# Designing a minibinder for a PilZ protein from Desulfobacterales

The site on this putative type IV pilus assembly PilZ protein poses a mixed chemical problem. Its β-strands expose greasy side chains alongside polar groups and backbone atoms, so a binder has to cover nonpolar surface while accommodating groups that would otherwise bond to water. The candidate is a 70-residue minibinder. All structures and binding effects described here are computed, not measured.

Target sequence: MRPDERRKYPRIKTDNLMSYACTDDTGQELNQGIGTALDISQGGLLLESHSPIEAKKILLTFIDPDNEFFEINGEIAYCKEIKTGMFQTGIRFSENNKNIRKAIVSIVKTYNVQKQSEK

Starting binder: SAEDEYALFYAKLAAKGKLRGPNAIMRLPGGQYIVLVDPPKYTDKTVTVTVRFLDEKGNVLDEKTVTLPQ

Backbone model:
Amino acid sequence: MRPDERRKYPRIKTDNLMSYACTDDTGQELNQGIGTALDISQGGLLLESHSPIEAKKILLTFIDPDNEFFEINGEIAYCKEIKTGMFQTGIRFSENNKNIRKAIVSIVKTYNVQKQSEK
Amino acid sequence: SAEDEYALFYAKLAAKGKLRGPNAIMRLPGGQYIVLVDPPKYTDKTVTVTVRFLDEKGNVLDEKTVTLPQ
Repeated sequence: MRPDERRKYPRIKTDNLMSYACTDDTGQELNQGIGTALDISQGGLLLESHSPIEAKKILLTFIDPDNEFFEINGEIAYCKEIKTGMFQTGIRFSENNKNIRKAIVSIVKTYNVQKQSEK
Repeated sequence: SAEDEYALFYAKLAAKGKLRGPNAIMRLPGGQYIVLVDPPKYTDKTVTVTVRFLDEKGNVLDEKTVTLPQ
């Protein structure tokens, strides 16, 4: 991960669960799973998963502490195996995804709740 | 536990009809999968979701029941 490559938008560190669903050009589902968002900005997200993500398009779902669902469409910028069986995927968001700001606010709220529960 | 966290997240998706694909199977860390056992069971105030954790060969490793407020 290279945060300075994305300096146009501030990056917020996180460890929130995300479901991901990958599709091909025809809309047929290729695979899905649960991974972890390692950071997020208005322009993109770094996803950690235990399967390679070889699709062009990806749908991400996040659930905030108030049980509100956020669905984010993105495109895969890169996928890198960082160690055996663990992958980090850079995802670029569509500029028209109106849920991005709400998702960032909810991720910050989730992170603060998690930090307060640790002693 | 990590399994409790995955089960809770998955159950929330199931309760809202957000699961996708055949059998609602999802890949997890460590080569495991999570699947929905039965349709969610609703009462006036709750929804109950039962999930199974599978290994890569499809053997059942664990089963958990999650109850969520409705």

Initially, the binder's first helix lies across target L17, M18, S19, I34, I63 and F69, while its first strand pairs through R27 with the backbone of target Q32 and I34. Each round mutates the reference, the leading design at that point, and is compared with it. Mutations always refer to the binder.

## 1. Y6H and P29Q

Predicted affinity falls sharply. In the reference, helix residue Y6 rests against target L17, and strand residue P29 grazes target I34 and H50. The variant cannot be placed reliably, so its contacts are unknown. A smaller, more polar ring may cover leucine poorly, or losing proline may loosen the strand.

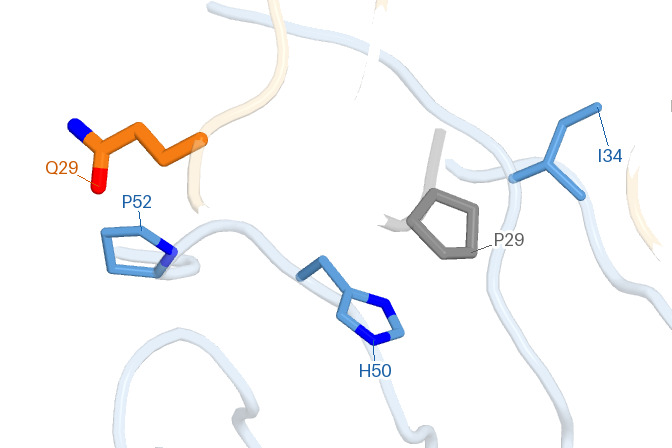
P29Q laid onto the earlier pose near target I34, H50 and P52, with the old side chain gray, the new one orange and target residues blue. The close-ups each come from a single predicted structure, whose polar contacts are dashed; the text goes by what most predictions agree on, which may be fewer bonds.

## 2. F9L and P29L

This pair is computed to be strongly unfavorable, with no dependable binding geometry. Binder F9 reaches from the helix to target L17, M18, S19, I34 and I63. Leucine keeps the hydrophobicity but lacks the flat ring, which may matter, although proline is again removed too.

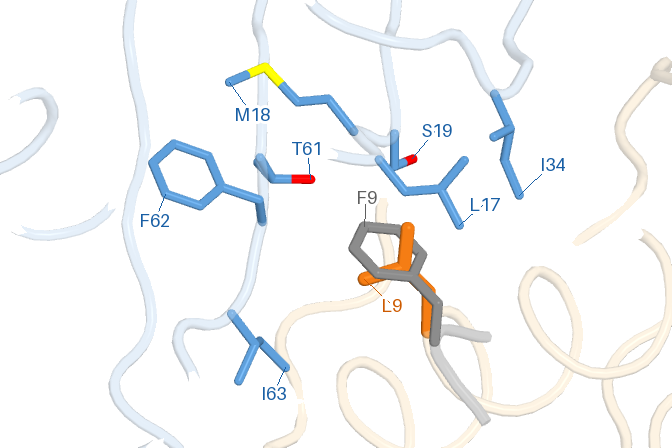
F9L among target L17, M18, S19, I34 and I63.

## 3. R20I and L28M

Predicted affinity is much lower, and the complex is too uncertain to read. Binder loop residue R20 lies against target E29 and makes a backbone hydrogen bond to target Q32, while strand residue L28 covers target I34. Isoleucine offers the glutamate no countercharge, and methionine is more flexible than leucine. Either could contribute.

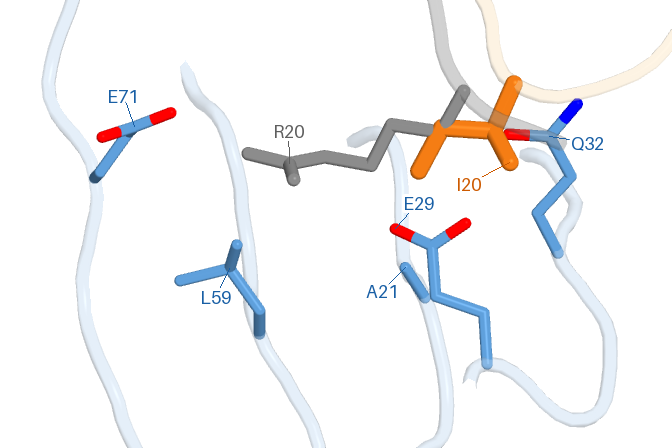
R20I near target A21, E29, Q32 and L59.

## 4. I25E and Q32R

Predicted affinity rises, and both mutations enter the reference. Binder loop position 25 keeps its backbone hydrogen bond to target Q32. The binder's own position 32, on its second strand, has no lasting target contact before or after. The contacts do not explain the gain.

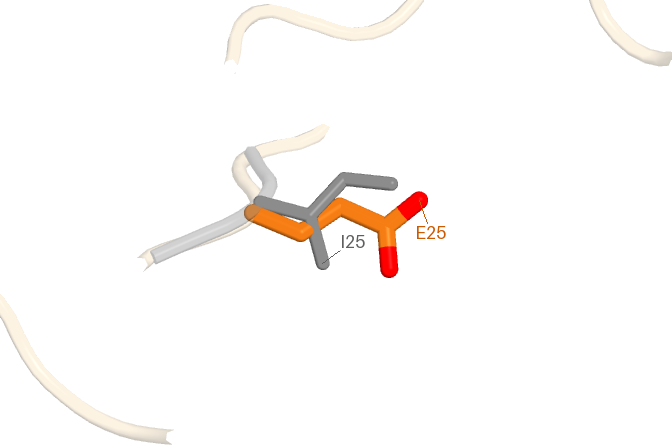
I25E, with no target residue close enough to be drawn.

## 5. F9H and Y33R

The combination is computed to be favorable and is carried forward. Binder H9 makes a narrower footprint than phenylalanine, touching target S19 and I63, but it hydrogen-bonds to S19. Binder L13 also gains contact with target T61. Histidine plausibly suits this spot by keeping a ring while satisfying the serine. Position 33, on the second strand, stays off the interface, though an indirect contribution is possible.

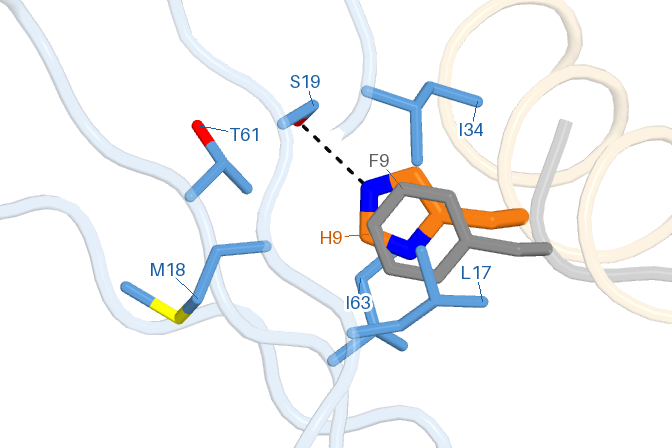
F9H near target L17, S19, I34 and I63.

## 6. H9N and E25V

Predicted affinity drops steeply, and no trustworthy complex emerges. Asparagine can form hydrogen bonds, but may lack the reach and surface that binder H9 brings to target S19 and I63. Valine simultaneously removes the charge at loop position 25, whose bond to target Q32 involves backbone, so the cause is ambiguous.

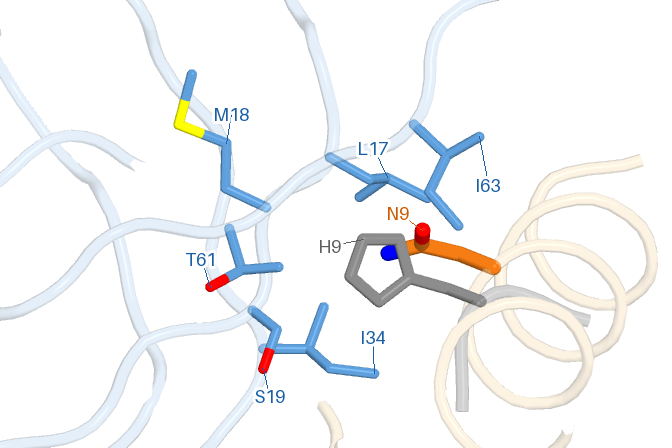
H9N near target S19, I34 and I63.

## 7. E5T and M26Q

Predicted affinity is higher, and this variant becomes the reference. On the binder strand, Q26 keeps methionine's contacts with target Q32, G33 and I34 and adds a hydrogen bond to target S19. On the helix, T5 settles against target L17, which glutamate only brushed.

Binder H9 gains target M18, F62 and a bond to the S19 backbone, while leaving I63. Binder K12 loses its bond to target N67, and binder K16 leaves target F69. Polar pairing around S19 is a likely benefit, but neither mutation is tested alone.

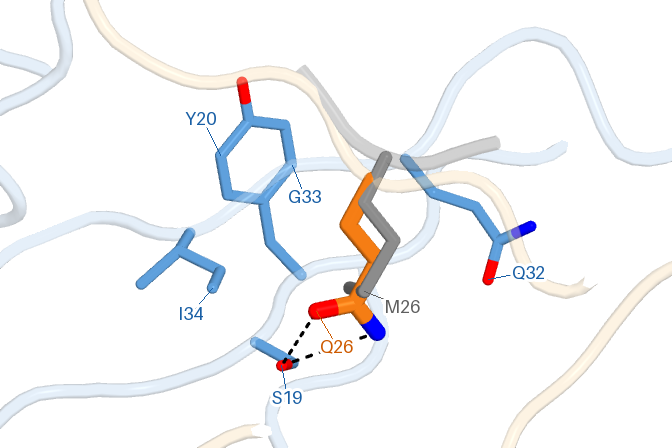
M26Q beside target S19, Q32, G33 and I34.

## 8. K16L and R20K

Here predicted affinity falls. At helix position 16, leucine touches target I63 and F69 but gives up lysine's hydrogen bond to the target N67 backbone. In the loop, K20 keeps the backbone bond to target Q32 but loses arginine's salt bridge with target E29 and its contact with L59. Binder L13 also leaves target F62. Positive charge alone appears insufficient to hold the bridge.

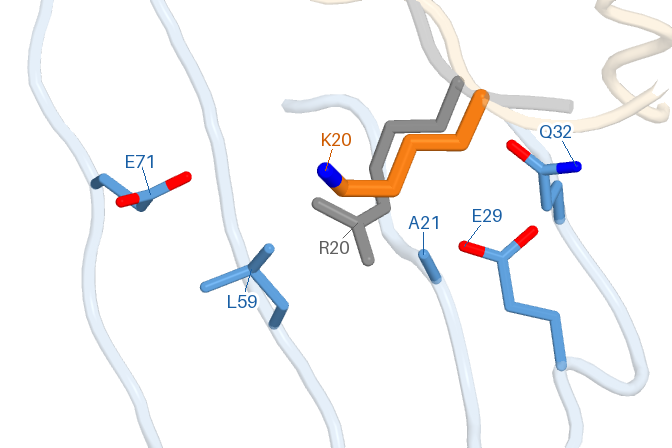
R20K near target E29, Q32, L59 and E71.

## 9. R20G and Q26T

These mutations are computed to be highly unfavorable and leave the binder's placement unresolved. Glycine removes the side chain that meets target E29 and L59. Threonine is polar, but probably too short to reproduce the bond from binder Q26 to target S19.

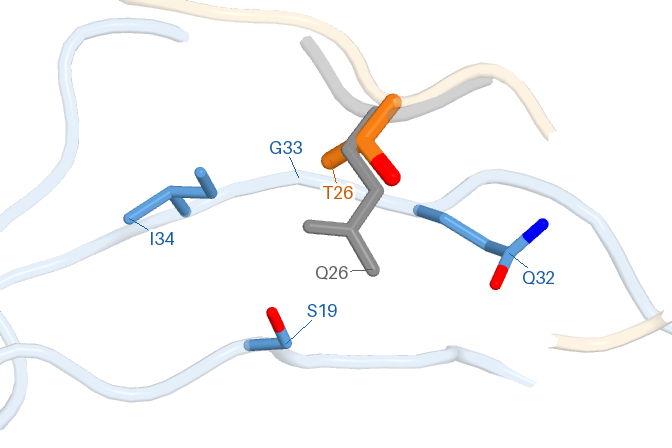
Q26T laid onto the earlier pose beside target S19, Q32, G33 and I34.

## 10. K18A and L28F

Predicted affinity is far lower. Binder loop position 18 still touches target F69 as alanine, whereas F28 loses leucine's hold on target I34. Binder T5 also leaves target L17, and a new salt bridge from binder R20 to target E71 does not compensate. A poor fit for the bulky ring is plausible, though the lysine may matter too.

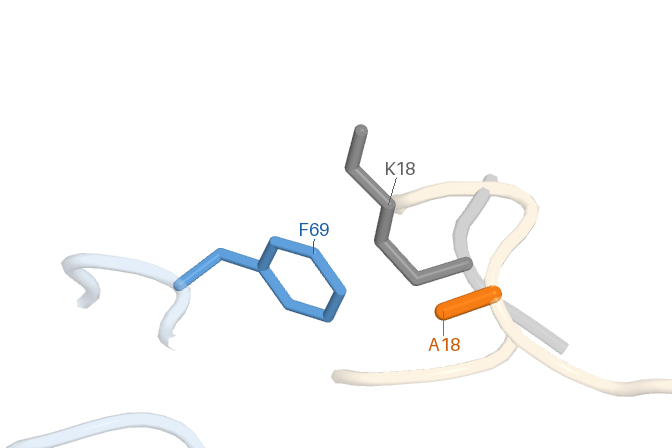
K18A beside target F69.

## 11. K16F and E25L

Predicted affinity falls a long way. Binder F16 meets target F69 but abandons I63 and N67. Binder L25 makes a backbone bond to target Q32, which E25 only skims in this reference, and binder K12 regains target N67. However, binder H9 loses its bond to the target S19 backbone, and both H9 and L13 leave target F62. As in round 8, a hydrophobic residue at 16 may be a poor exchange for lysine's polar tip.

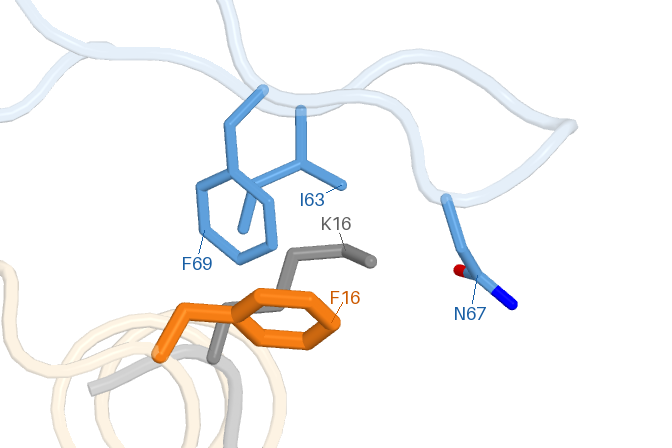
K16F near target I63, N67 and F69.

## 12. H9F and Q26M

Restoring these starting residues is computed to be unfavorable. Both retain broad contact, with binder F9 touching target I63 in place of F62, but neither can hydrogen-bond through its side chain to target S19. The helix also shifts its contacts: T5 loses target L17, L13 loses F62, and K16 trades I63 for F69. New links from binder K12 to target N67 and binder K18 to target E71 do not make up the difference. This supports a role for polar partners at S19, without separating the two positions.

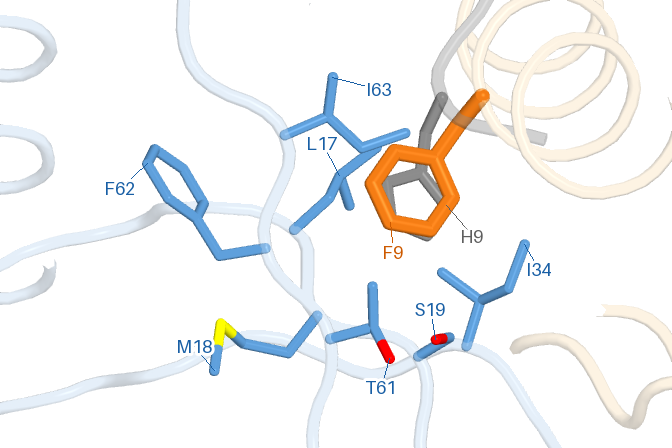
H9F among target L17, M18, S19, I34, F62 and I63.

## 13. L13V and L54F

Predicted affinity is lower. Binder L13 extends from the helix to target F62, I63 and F69, while the shorter valine only skims S19, T61 and I63. Lost nonpolar contact is the likely cost. Position 54, on the third strand, stays clear of the target, although it could affect the binder's fold.

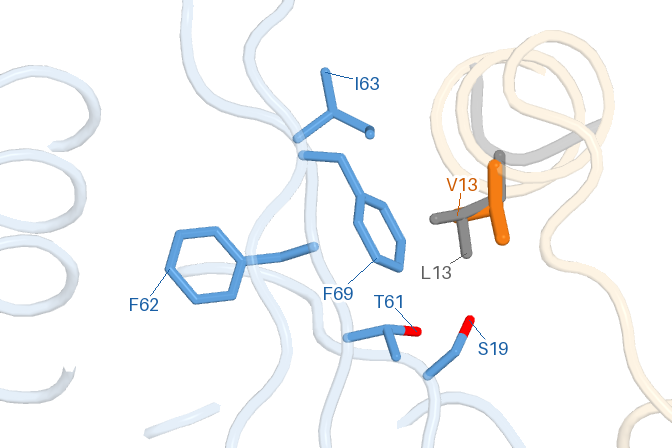
L13V near target S19, T61, F62, I63 and F69.

## 14. H9R and L28Q

A large fall in predicted affinity follows, with no credible docked structure. Arginine is long and charged, perhaps unsuited to the space histidine fills around target S19. Glutamine at binder position 28 meanwhile offers an amide where leucine covered hydrophobic target I34.

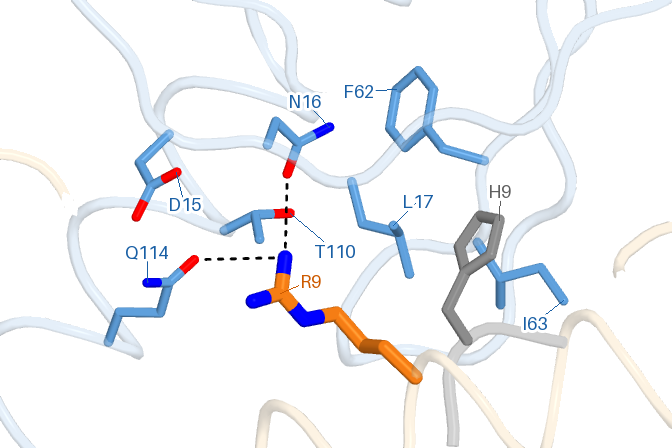
H9R with target D15, N16, L17, F62 and I63.

## 15. Y6L and Q26I

The pair is computed to be markedly unfavorable. Binder L6 keeps target I34 but loses L17, both of which tyrosine touches. Binder I26 still lies along target Q32, G33 and I34, without the bond to S19. Binder H9 loses its S19 bonds too, along with target M18. Added contacts from H9 to target I63 and from binder L13 to target S19 and I34 apparently cannot replace that polar network.

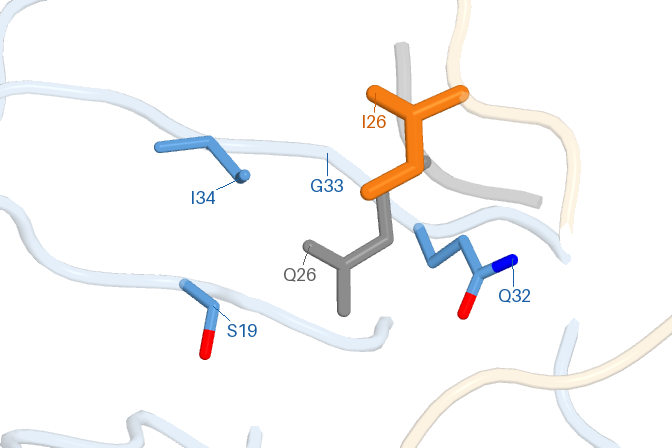
Q26I beside target S19, Q32, G33 and I34.

## 16. K12T and Q26K

Predicted affinity plunges, and the binding mode is uncertain. Threonine shortens the helix side chain that rests on target I63. Lysine at binder position 26 replaces a neutral amide with a charge that may be costly to bury beside target S19 and I34.

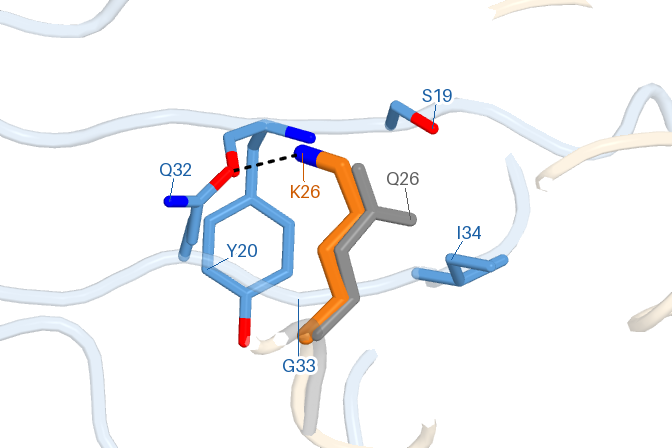
Q26K near target S19, Y20, Q32, G33 and I34.

## 17. Y6L and L13F

Predicted affinity is again much lower, and the binder shifts on the target. Binder L6 now keeps target L17 but loses I34. Binder F13 spreads onto target M18, S19, I34 and T61, retaining F62 and I63 but leaving F69. Binder K12, K16 and K18 gain links to target N67, F69 and S19, respectively. Yet binder T5 loses target L17, and H9 loses target M18 and the S19 backbone bond. The larger ring may displace the helix, though Y6L also features in the unfavorable round 15.

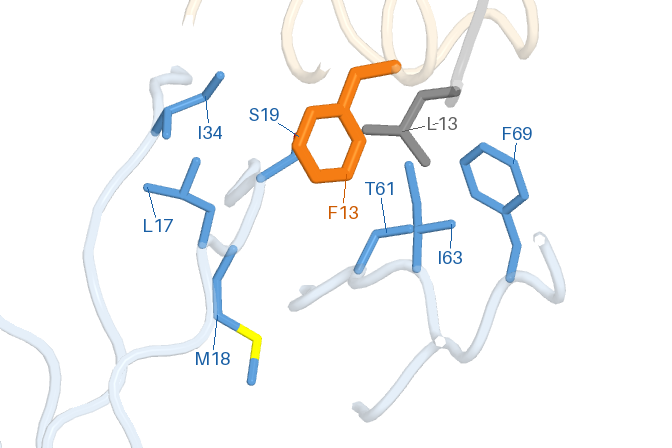
L13F among target M18, S19, I34, T61, I63 and F69.

## The resulting design

The best design is the reference from round 7, carrying E5T, F9H, I25E, M26Q, Q32R and Y33R. Its predicted affinity is far higher than the starting binder's, and its interface is modelled with confidence.

Final binder: SAEDTYALHYAKLAAKGKLRGPNAEQRLPGGRRIVLVDPPKYTDKTVTVTVRFLDEKGNVLDEKTVTLPQ

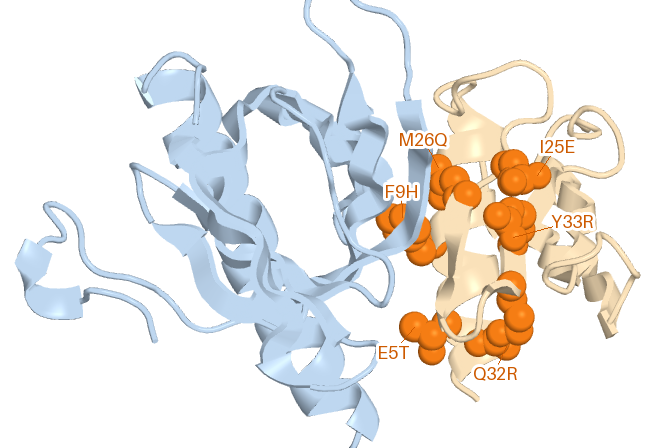
The whole final complex, with the target pale blue, the binder pale orange and side chains that differ from the start as orange spheres.

## What this target wants

The predictions favor neutral hydrogen-bonding partners for target S19, set within close-fitting nonpolar contacts. Binder H9 supplies a compact polar ring and Q26 an amide with sufficient reach. Around them, T5 and Y6 cover target L17, Y6 and L28 cover I34, and L13 meets F62, I63 and F69. The backbone of binder R27 pairs with target Q32 and I34.

At the margins, the models favor arginine at binder position 20 for target E29 and L59, and lysine at 16 for the target N67 backbone. Binder K12, K18 and P29 touch target I63, F69 and H50, respectively. E25, R32 and R33 arrive in favorable rounds, but their side chains have no clear interface role.

The predictions argue against hydrophobic or positively charged replacements at binder positions 9 and 26, shorter polar residues there, resizing L13, and replacing Y6, R20 or L28. Every mutation is tested with a partner, so these preferences remain inferences from paired changes.